The target was an orphan protein from Pseudoalteromonas tunicata, or possibly one domain of it. Its site was a mostly helical surface, with adjoining loops, that mixed hydrophobic and charged side chains.

Target sequence: MSIAMASVMFCFNNLNKLQALTLQREVQSARYLQQNSTTQSPALFSGQIPLYEGQIDDIISFFIKQQLSVEQCQIVISGQKLQSSDGSTEPTVLPVPNIVNHMLKHIDCTLIIER

Starting binder, a nanobody (VHH): EVQLVESGGGLVQAGGSLRLFCAASGFTVSSYYMAWLRQAPGKRREWVALILESGNTDYADSVKDRFTISRDNAKNTVSLQMNSLKPEDTAIYFCARFSLRKNHLWGQGTQVTVSS

Predicted starting complex, target first:
């Protein structure tokens, strides 16, 4: 039997360095990585936050305080492959996490589903 | 049909108090993230106070402990109590409904002038 487990990330794209550092300080478990080539100016960063109920208010507060646009926001759902029996071809079930529905109530951002 | 109208601005001496009101029509304020922002002459608009759908509040460091945001669900209003006013608080104050959609809703703004 094969059961895929989904993980959900909330991402802020196109942050400047100060915004990325602020995100890491203000939102629990937030991390950032540089989006563009190190030879390009200005440097732009992707903030990445494991999405769960306790973080929603902090994410929204950051969005408002930094005056970001919804085009900078993404919800990324990743299906994690679980080990199945060798040679199994069973269909993968990817349940949509309830937190995604909760967050989409408030945001019209891009929803990305990775394999 | 959906709008925000600010009121309560005016001229006040330093050290004084003023209360701003934001009346909403076409939607329920308690269902949204509401904020006050301000813009001083020649400066960028900055956030001042916010109240989240959860009821949690937050403030800019420059106004913390002097300003209080609140909402009145019966009157469908958001207000900003401003105490211990300083000349640096002089600005046009805007009420905003934040949607994580493409368009936020803004009021026309109300002028607050603090004289020394």
């Amino acid at each position: 039997m094969s059961i895929a487990m989904a993980s959900v990330m909330f991402c802020f794209n196109n942050l400047n360095k100060l915004q990325a550092l602020t995100l890491q300080r203000e939102v629990q478990s937030a991390r950032y990585l540089q989006q563009n080539s190190t030879t390009q100016s200005p440097a732009l960063f992707s903030g990445q936050i494991p999405l769960y109920e306790g973080q929603i208010d902090d994410i929204i507060s950051f969005f408002i305080k930094q005056q970001l646009s919804v085009e900078q926001c993404q919800i990324v759902i990743s299906g994690q492959k679980l080990q199945s029996s060798d040679g199994s071809t069973e269909p993968t079930v990817l349940p949509v996490p309830n937190i995604v529905n909760h967050m989409l109530k408030h945001i019209d951002c891009t929803l990305i589903i990775e394999r | 049909e959906v709008q925000l109208v600010e009121s309560g601005g005016g001229l006040v001496q330093a050290g004084g108090s003023l209360r701003l009101f934001c009346a909403a029509s076409g939607f329920t304020v308690s269902s949204y993230y509401m904020a006050w922002l301000r813009q001083a002459p020649g400066k960028r608009r900055e956030w001042v106070a916010l109240i989240l759908e959860s009821g949690n509040t937050d403030y800019a460091d420059s106004v913390k402990d002097r300003f209080t945001i609140s909402r009145d669900n019966a009157k469908n209003t958001v207000s900003l109590q401003m105490n211990s006013l300083k000349p640096e608080d002089t600005a046009i104050y805007f009420c905003a409904r934040f949607s994580l959609r493409k368009n936020h809703l803004w009021g026309q703004g109300t002028q607050v002038t603090v004289s020394s």

Numbering ran sequentially along each chain, with no antibody scheme. On the target, Ile60, Phe63 and Ile64 formed a hydrophobic patch, flanked by Asp57, Asp58, Lys65, Gln67 and the stretch from Lys105 to Asp108. All structures and binding changes here were computed, and none was measured.

## Variant 1: position 33

Swapping Tyr33 to Asn in CDR1 was computed to be favorable. The tyrosine had rested against target Ile60, Ile64 and His106, whereas asparagine kept only Ile64, and binder Asp58 now leaned on target Lys65. The ring may have been too bulky for this spot. This variant became the working design.

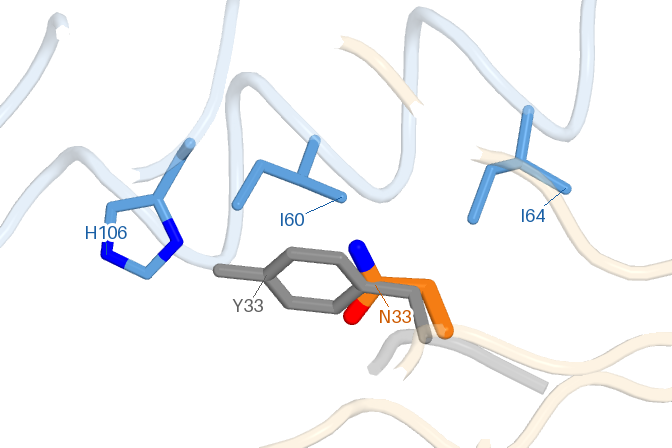
Tyr33 to Asn, with the old side chain in gray, the new one in orange, and target Ile60, Ile64 and His106 in blue. Each close-up shows one of several predicted models, with close polar atoms joined by dashes; the text counts only contacts that most of the models share.

## Variant 2: position 98

Phe98 to Ile, in CDR3, left predicted binding about the same and was not kept. Both side chains lay against target Ile64, which suggested that this hydrophobic contact did not require an aromatic ring.

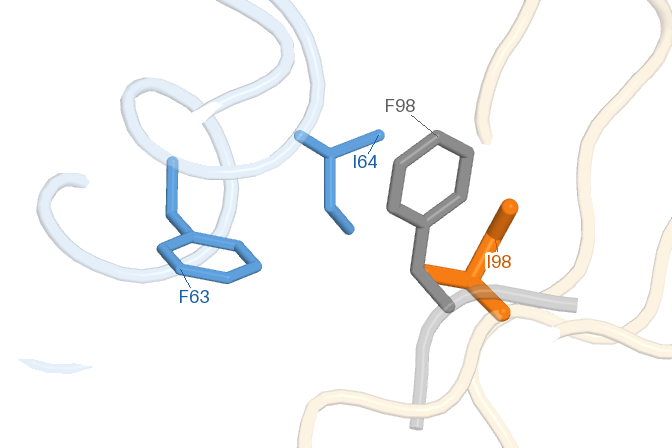
Phe98 to Ile beside target Phe63 and Ile64.

## Variant 3: position 52

In CDR2, Leu52 to Met was predicted to weaken binding. Methionine retained leucine's contact with target Asp57 and reached Ser61 too, but binder Leu50 came away from target Lys65. The longer, more flexible chain perhaps fitted less neatly, and leucine stayed.

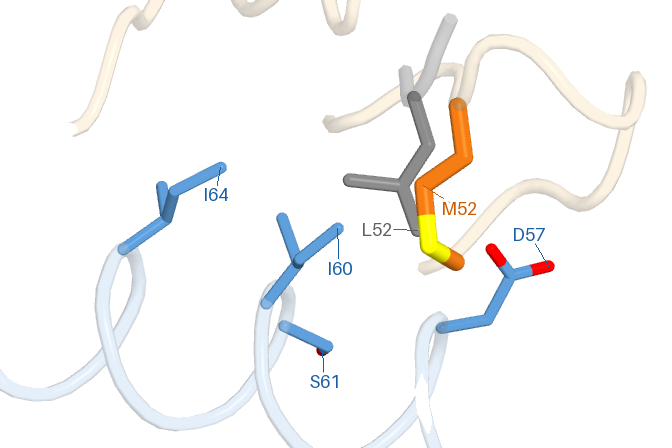
Leu52 to Met with target Asp57, Ile60, Ser61 and Ile64.

## Variant 4: position 33

Asn33 to Thr gave a predicted loss and was dropped. The contact moved from target Ile64 to Ile60, while binder Phe98 took over target Phe63 and Ile107 from binder Leu100. Being small and polar was apparently not enough, and threonine's branching near the backbone may have disturbed the neighboring packing.

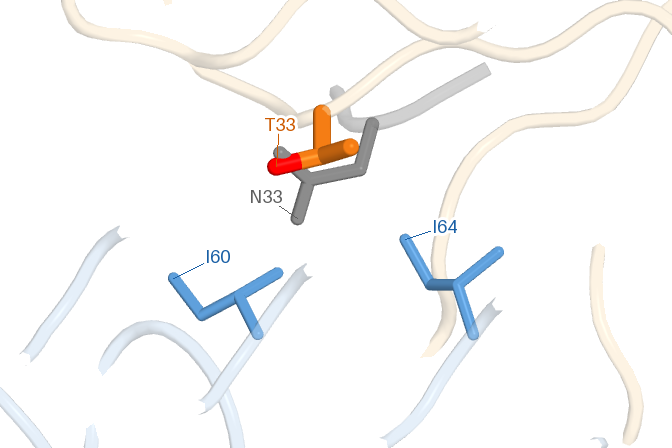
Asn33 to Thr near target Ile60 and Ile64.

## Variant 5: position 53

Glu53 to Asn, in CDR2, was computed to be neutral. Either residue only grazed target His106, so the charge seemed to contribute little at this stage. The working design kept glutamate.

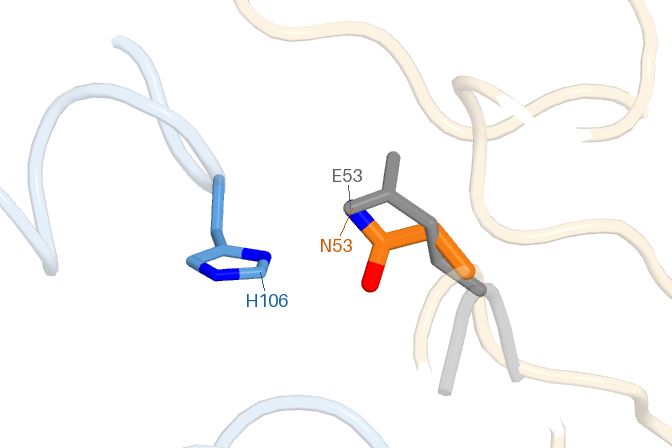
Glu53 to Asn next to target His106.

## Variant 6: position 52

A large predicted loss followed the swap of Leu52 to Asn, which was discarded. Leucine had sat against target Asp57, but the variant could not be placed reliably, leaving no new contacts to compare. Since the two residues are similar in size, lost hydrophobicity was a plausible cause.

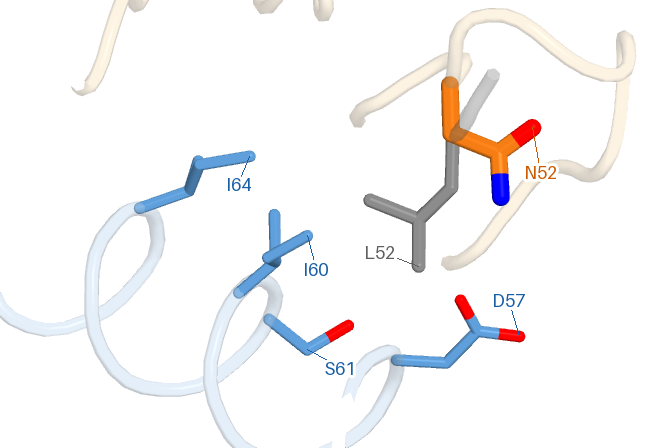
Leu52 to Asn, shown with target Asp57, Ile60, Ser61 and Ile64.

## Variant 7: position 58

Changing the binder's CDR2 Asp58 to Asn made no clear difference to predicted binding. A salt bridge with target Lys65 dwindled to a glancing contact, suggesting that the ion pair added little net benefit, as is common when water competes for the charges. Aspartate remained.

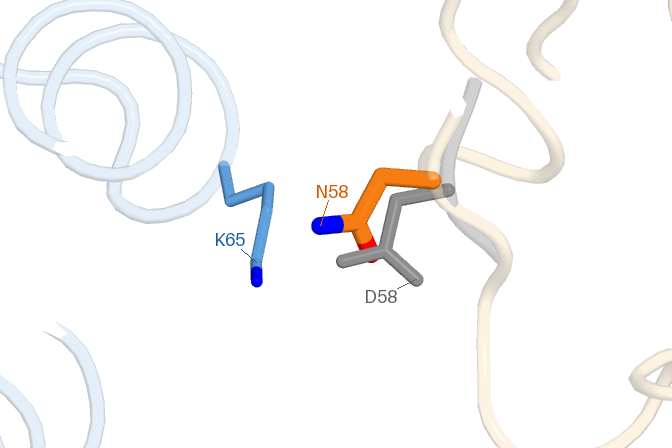
Binder Asp58 to Asn beside target Lys65.

## Variant 8: position 98

With Phe98 to Asn, the nanobody was expected to be a weaker binder. Asparagine gave up target Ile64 without finding a stable partner, and the backbone hydrogen bond between framework Arg45 and target Gln67 disappeared. A polar amide was probably poor cover for the hydrophobic patch. The swap was set aside.

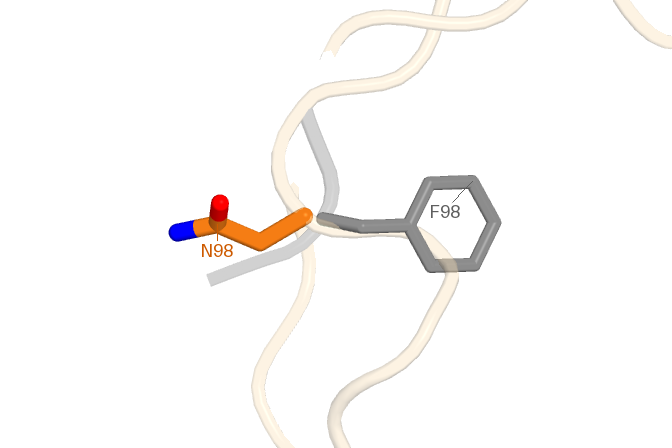
Phe98 to Asn, with the old binder overlaid on the new pose.

## Variant 9: position 98

Phe98 to Asp was computed to be unfavorable and was not adopted. Aspartate left target Ile64 and merely brushed His106, and backbone hydrogen bonds to target Gln67 and Asp108 were lost elsewhere. Like asparagine, it pointed to a need for a nonpolar side chain here.

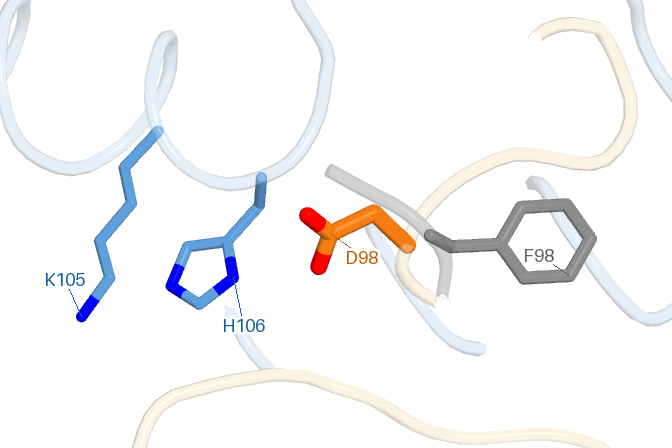
Phe98 to Asp near target Lys105 and His106, with the old binder overlaid on the new pose.

## Variant 10: position 98

Predicted binding held roughly steady with Phe98 to Trp. The larger ring covered target Phe63 as well as Ile64, but binder Leu100 lost its own contact with Phe63, so the changes may have cancelled. Phenylalanine was retained.

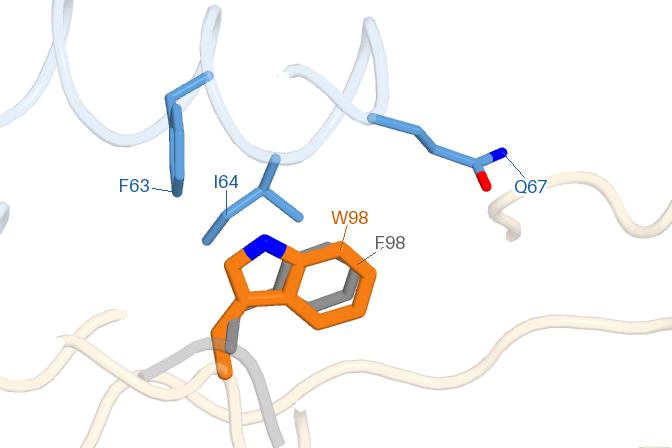
Phe98 to Trp with target Phe63, Ile64 and Gln67.

## Variant 11: position 100

Leu100 to Val, in CDR3, was predicted to strengthen binding. Valine shed leucine's contacts with target Ile60, Phe63 and Ile107 but preserved the backbone-to-backbone hydrogen bond with Asp108. Meanwhile, target His106 gained a hydrogen bond from binder Asn33 and closer contact with binder Glu53. The shorter side chain may have let the other loops settle against the target. Val100 joined Asn33 in the working design.

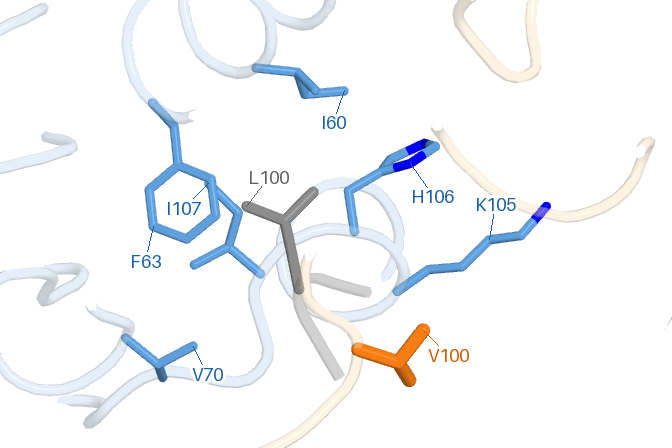
Leu100 to Val among target Ile60, Phe63, His106 and Ile107.

## Variant 12: position 52

Leu52 to Ile produced a predicted loss, so leucine stayed. Isoleucine touched target Ile60 in addition to Asp57, while binder Asp58 lost its packing against target Lys65. Because the two side chains are isomers, shape seemed to matter alongside hydrophobicity.

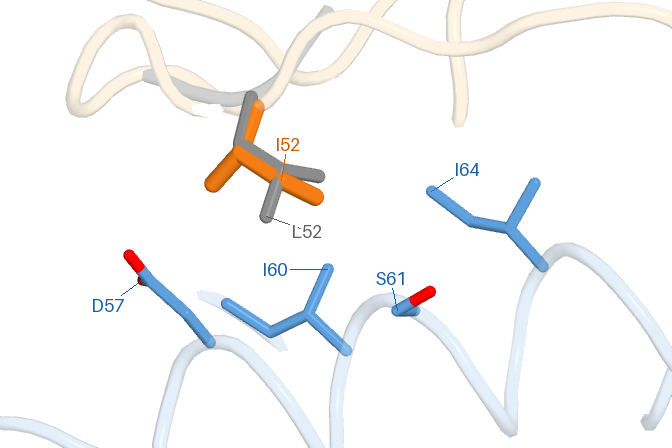
Leu52 to Ile beside target Asp57, Ile60, Ser61 and Ile64.

## Variant 13: position 52

Leu52 to Ser was computed to be strongly unfavorable and was rejected. No dependable bound arrangement emerged to show what became of the contact with target Asp57. Serine was presumably too small and polar to fill leucine's place.

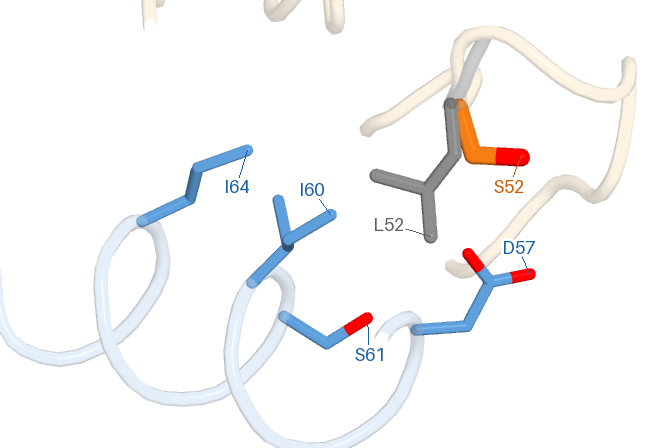
Leu52 to Ser, overlaid on the earlier pose, with target Asp57, Ile60, Ser61 and Ile64.

## Variant 14: position 98

Phe98 to Val was expected to bind about as well as the working design, which went unchanged. Phenylalanine by now met both target Phe63 and Ile64. Valine held only Ile64, but binder Val100 picked up Phe63, possibly compensating. Binder Asn33 also lost its hydrogen bond to target His106, with no evident net cost.

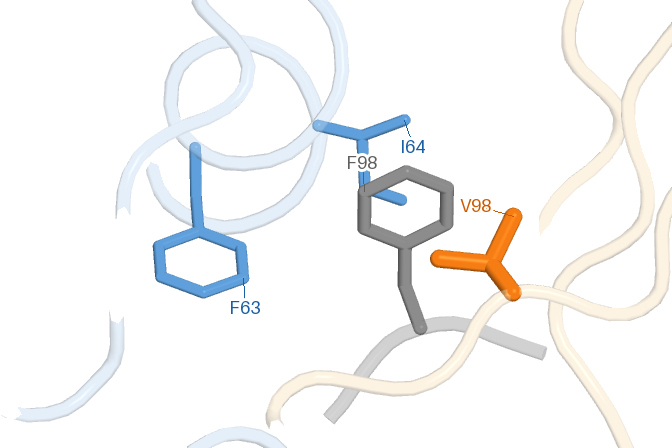
Phe98 to Val next to target Phe63 and Ile64.

## Variant 15: position 33

Asn33 to Tyr, restoring the starting residue, was predicted to weaken binding greatly. The ring again spanned target Ile60, Ile64 and His106, but asparagine's hydrogen bond to His106 was gone, as was the backbone bond between binder Val100 and target Asp108. Its bulk may have pushed CDR3 out of position. Asn33 was kept.

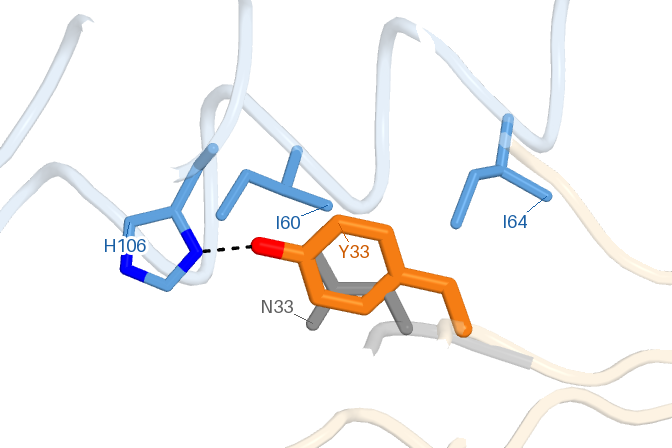
Asn33 to Tyr with target Ile60, Ile64 and His106.

## Variant 16: position 52

Leu52 to Tyr was expected to make a much weaker binder and was not carried forward. Tyrosine added target Ile60 to the Asp57 contact, but the nanobody shifted, and binder Asn33 lost its hold on target Ile60 and its bond to His106. The ring seemed too large for the original arrangement, and new CDR1 contacts with target Lys105 did not make up for the move.

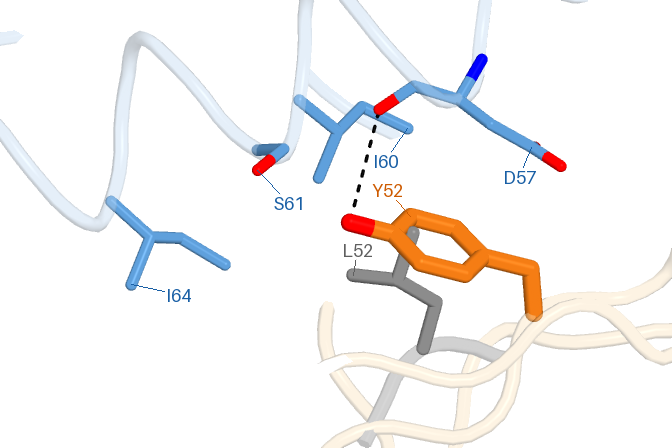
Leu52 to Tyr near target Asp57, Ile60, Ser61 and Ile64.

## Variant 17: position 102

Lys102 to Arg, in CDR3, brought no appreciable predicted change. Both positive side chains only skimmed target Val70 and Glu71, consistent with a peripheral position. Lysine stayed.

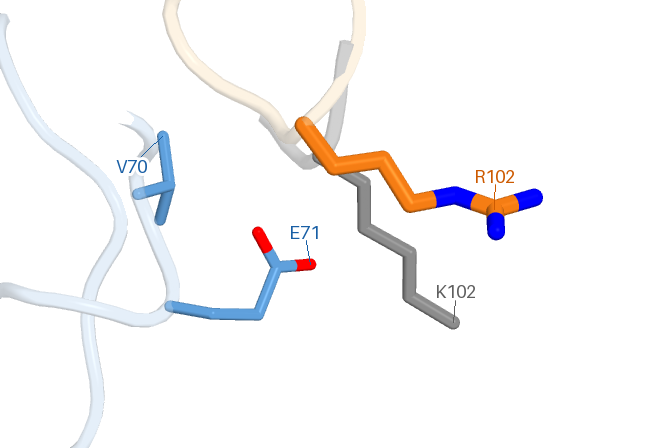
Lys102 to Arg beside target Val70 and Glu71.

## Variant 18: position 56

Asn56 to Arg, in CDR2, was a predicted gain. Asparagine had hydrogen-bonded to target Asp57, whereas arginine lay along that residue and formed a salt bridge with target Asp58. Its length and positive charge probably suited this acidic part of the helix. The swap entered the working design.

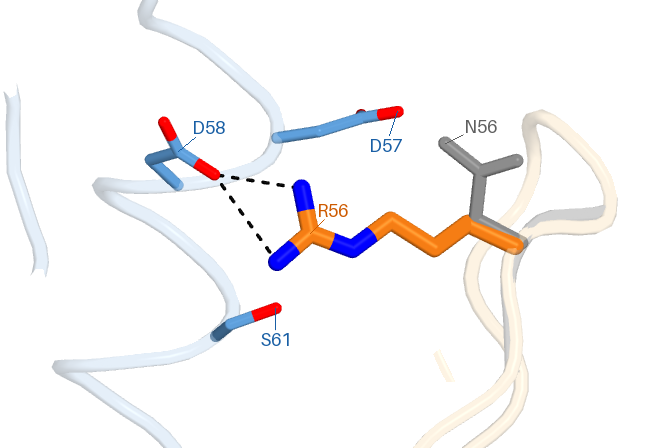
Asn56 to Arg with target Asp57, Asp58 and Ser61.

## Variant 19: position 52

Leu52 to Ser, now alongside Arg56, again gave a large predicted loss and was discarded. Leucine had been nestled against target Asp57 and Ile60, and with serine no trustworthy pose was found. The new salt bridge apparently could not substitute for that packing.

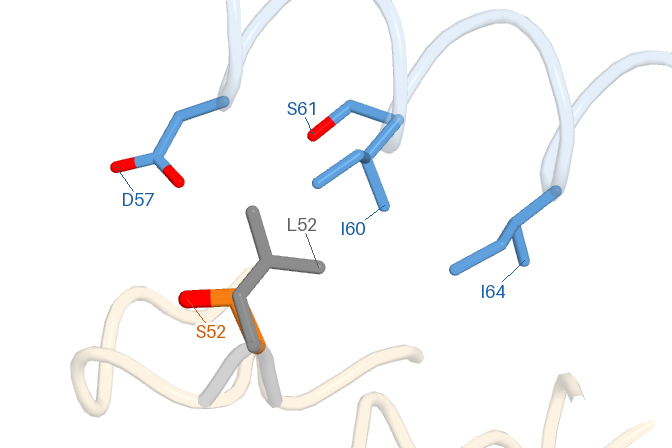
Leu52 to Ser, shown with target Asp57, Ile60, Ser61 and Ile64.

## Final design

The best design carried Tyr33 to Asn, Asn56 to Arg and Leu100 to Val. It had a confidently modelled interface and was expected to be a much stronger binder than the starting nanobody.

Final sequence: EVQLVESGGGLVQAGGSLRLFCAASGFTVSSYNMAWLRQAPGKRREWVALILESGRTDYADSVKDRFTISRDNAKNTVSLQMNSLKPEDTAIYFCARFSVRKNHLWGQGTQVTVSS

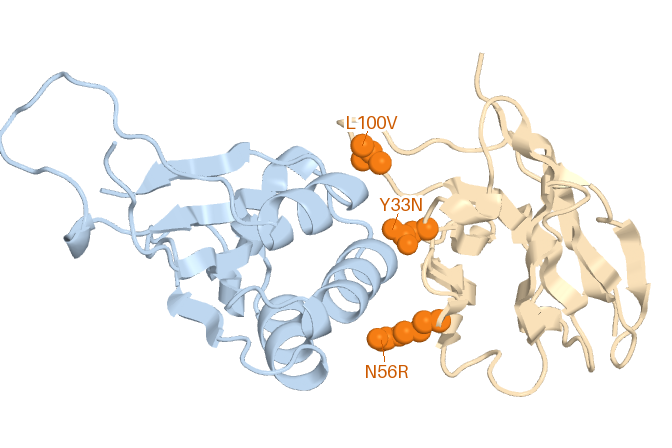
The final complex, with the target in pale blue, the binder in pale orange and the side chains that differ from the start as orange spheres.

## What the predictions favored

In the final model, CDR2 lay along the target from Asp57 to Lys65, CDR3 covered target Phe63 and Ile64 and bonded to Asp108, and binder Asn33 linked target Ile60 and His106. Binder Leu37, Arg45, Trp47, Leu50, Ser54, Arg101 and His104 also made contacts, but they were never swapped, so their preferences remained unknown. The single swaps at binder positions 53, 58 and 102 mattered little.

The predictions favored a binder with leucine at 52 against the target helix, asparagine at 33 within reach of target His106, a long positive side chain at 56 for target Asp58, and compact valine at 100 with its backbone bond to target Asp108 intact. Position 98 accepted hydrophobic side chains from valine to tryptophan. They disfavored polar or acidic residues at 98, tyrosine or threonine at 33, and every replacement tried at 52, above all small polar residues and the bulky tyrosine ring.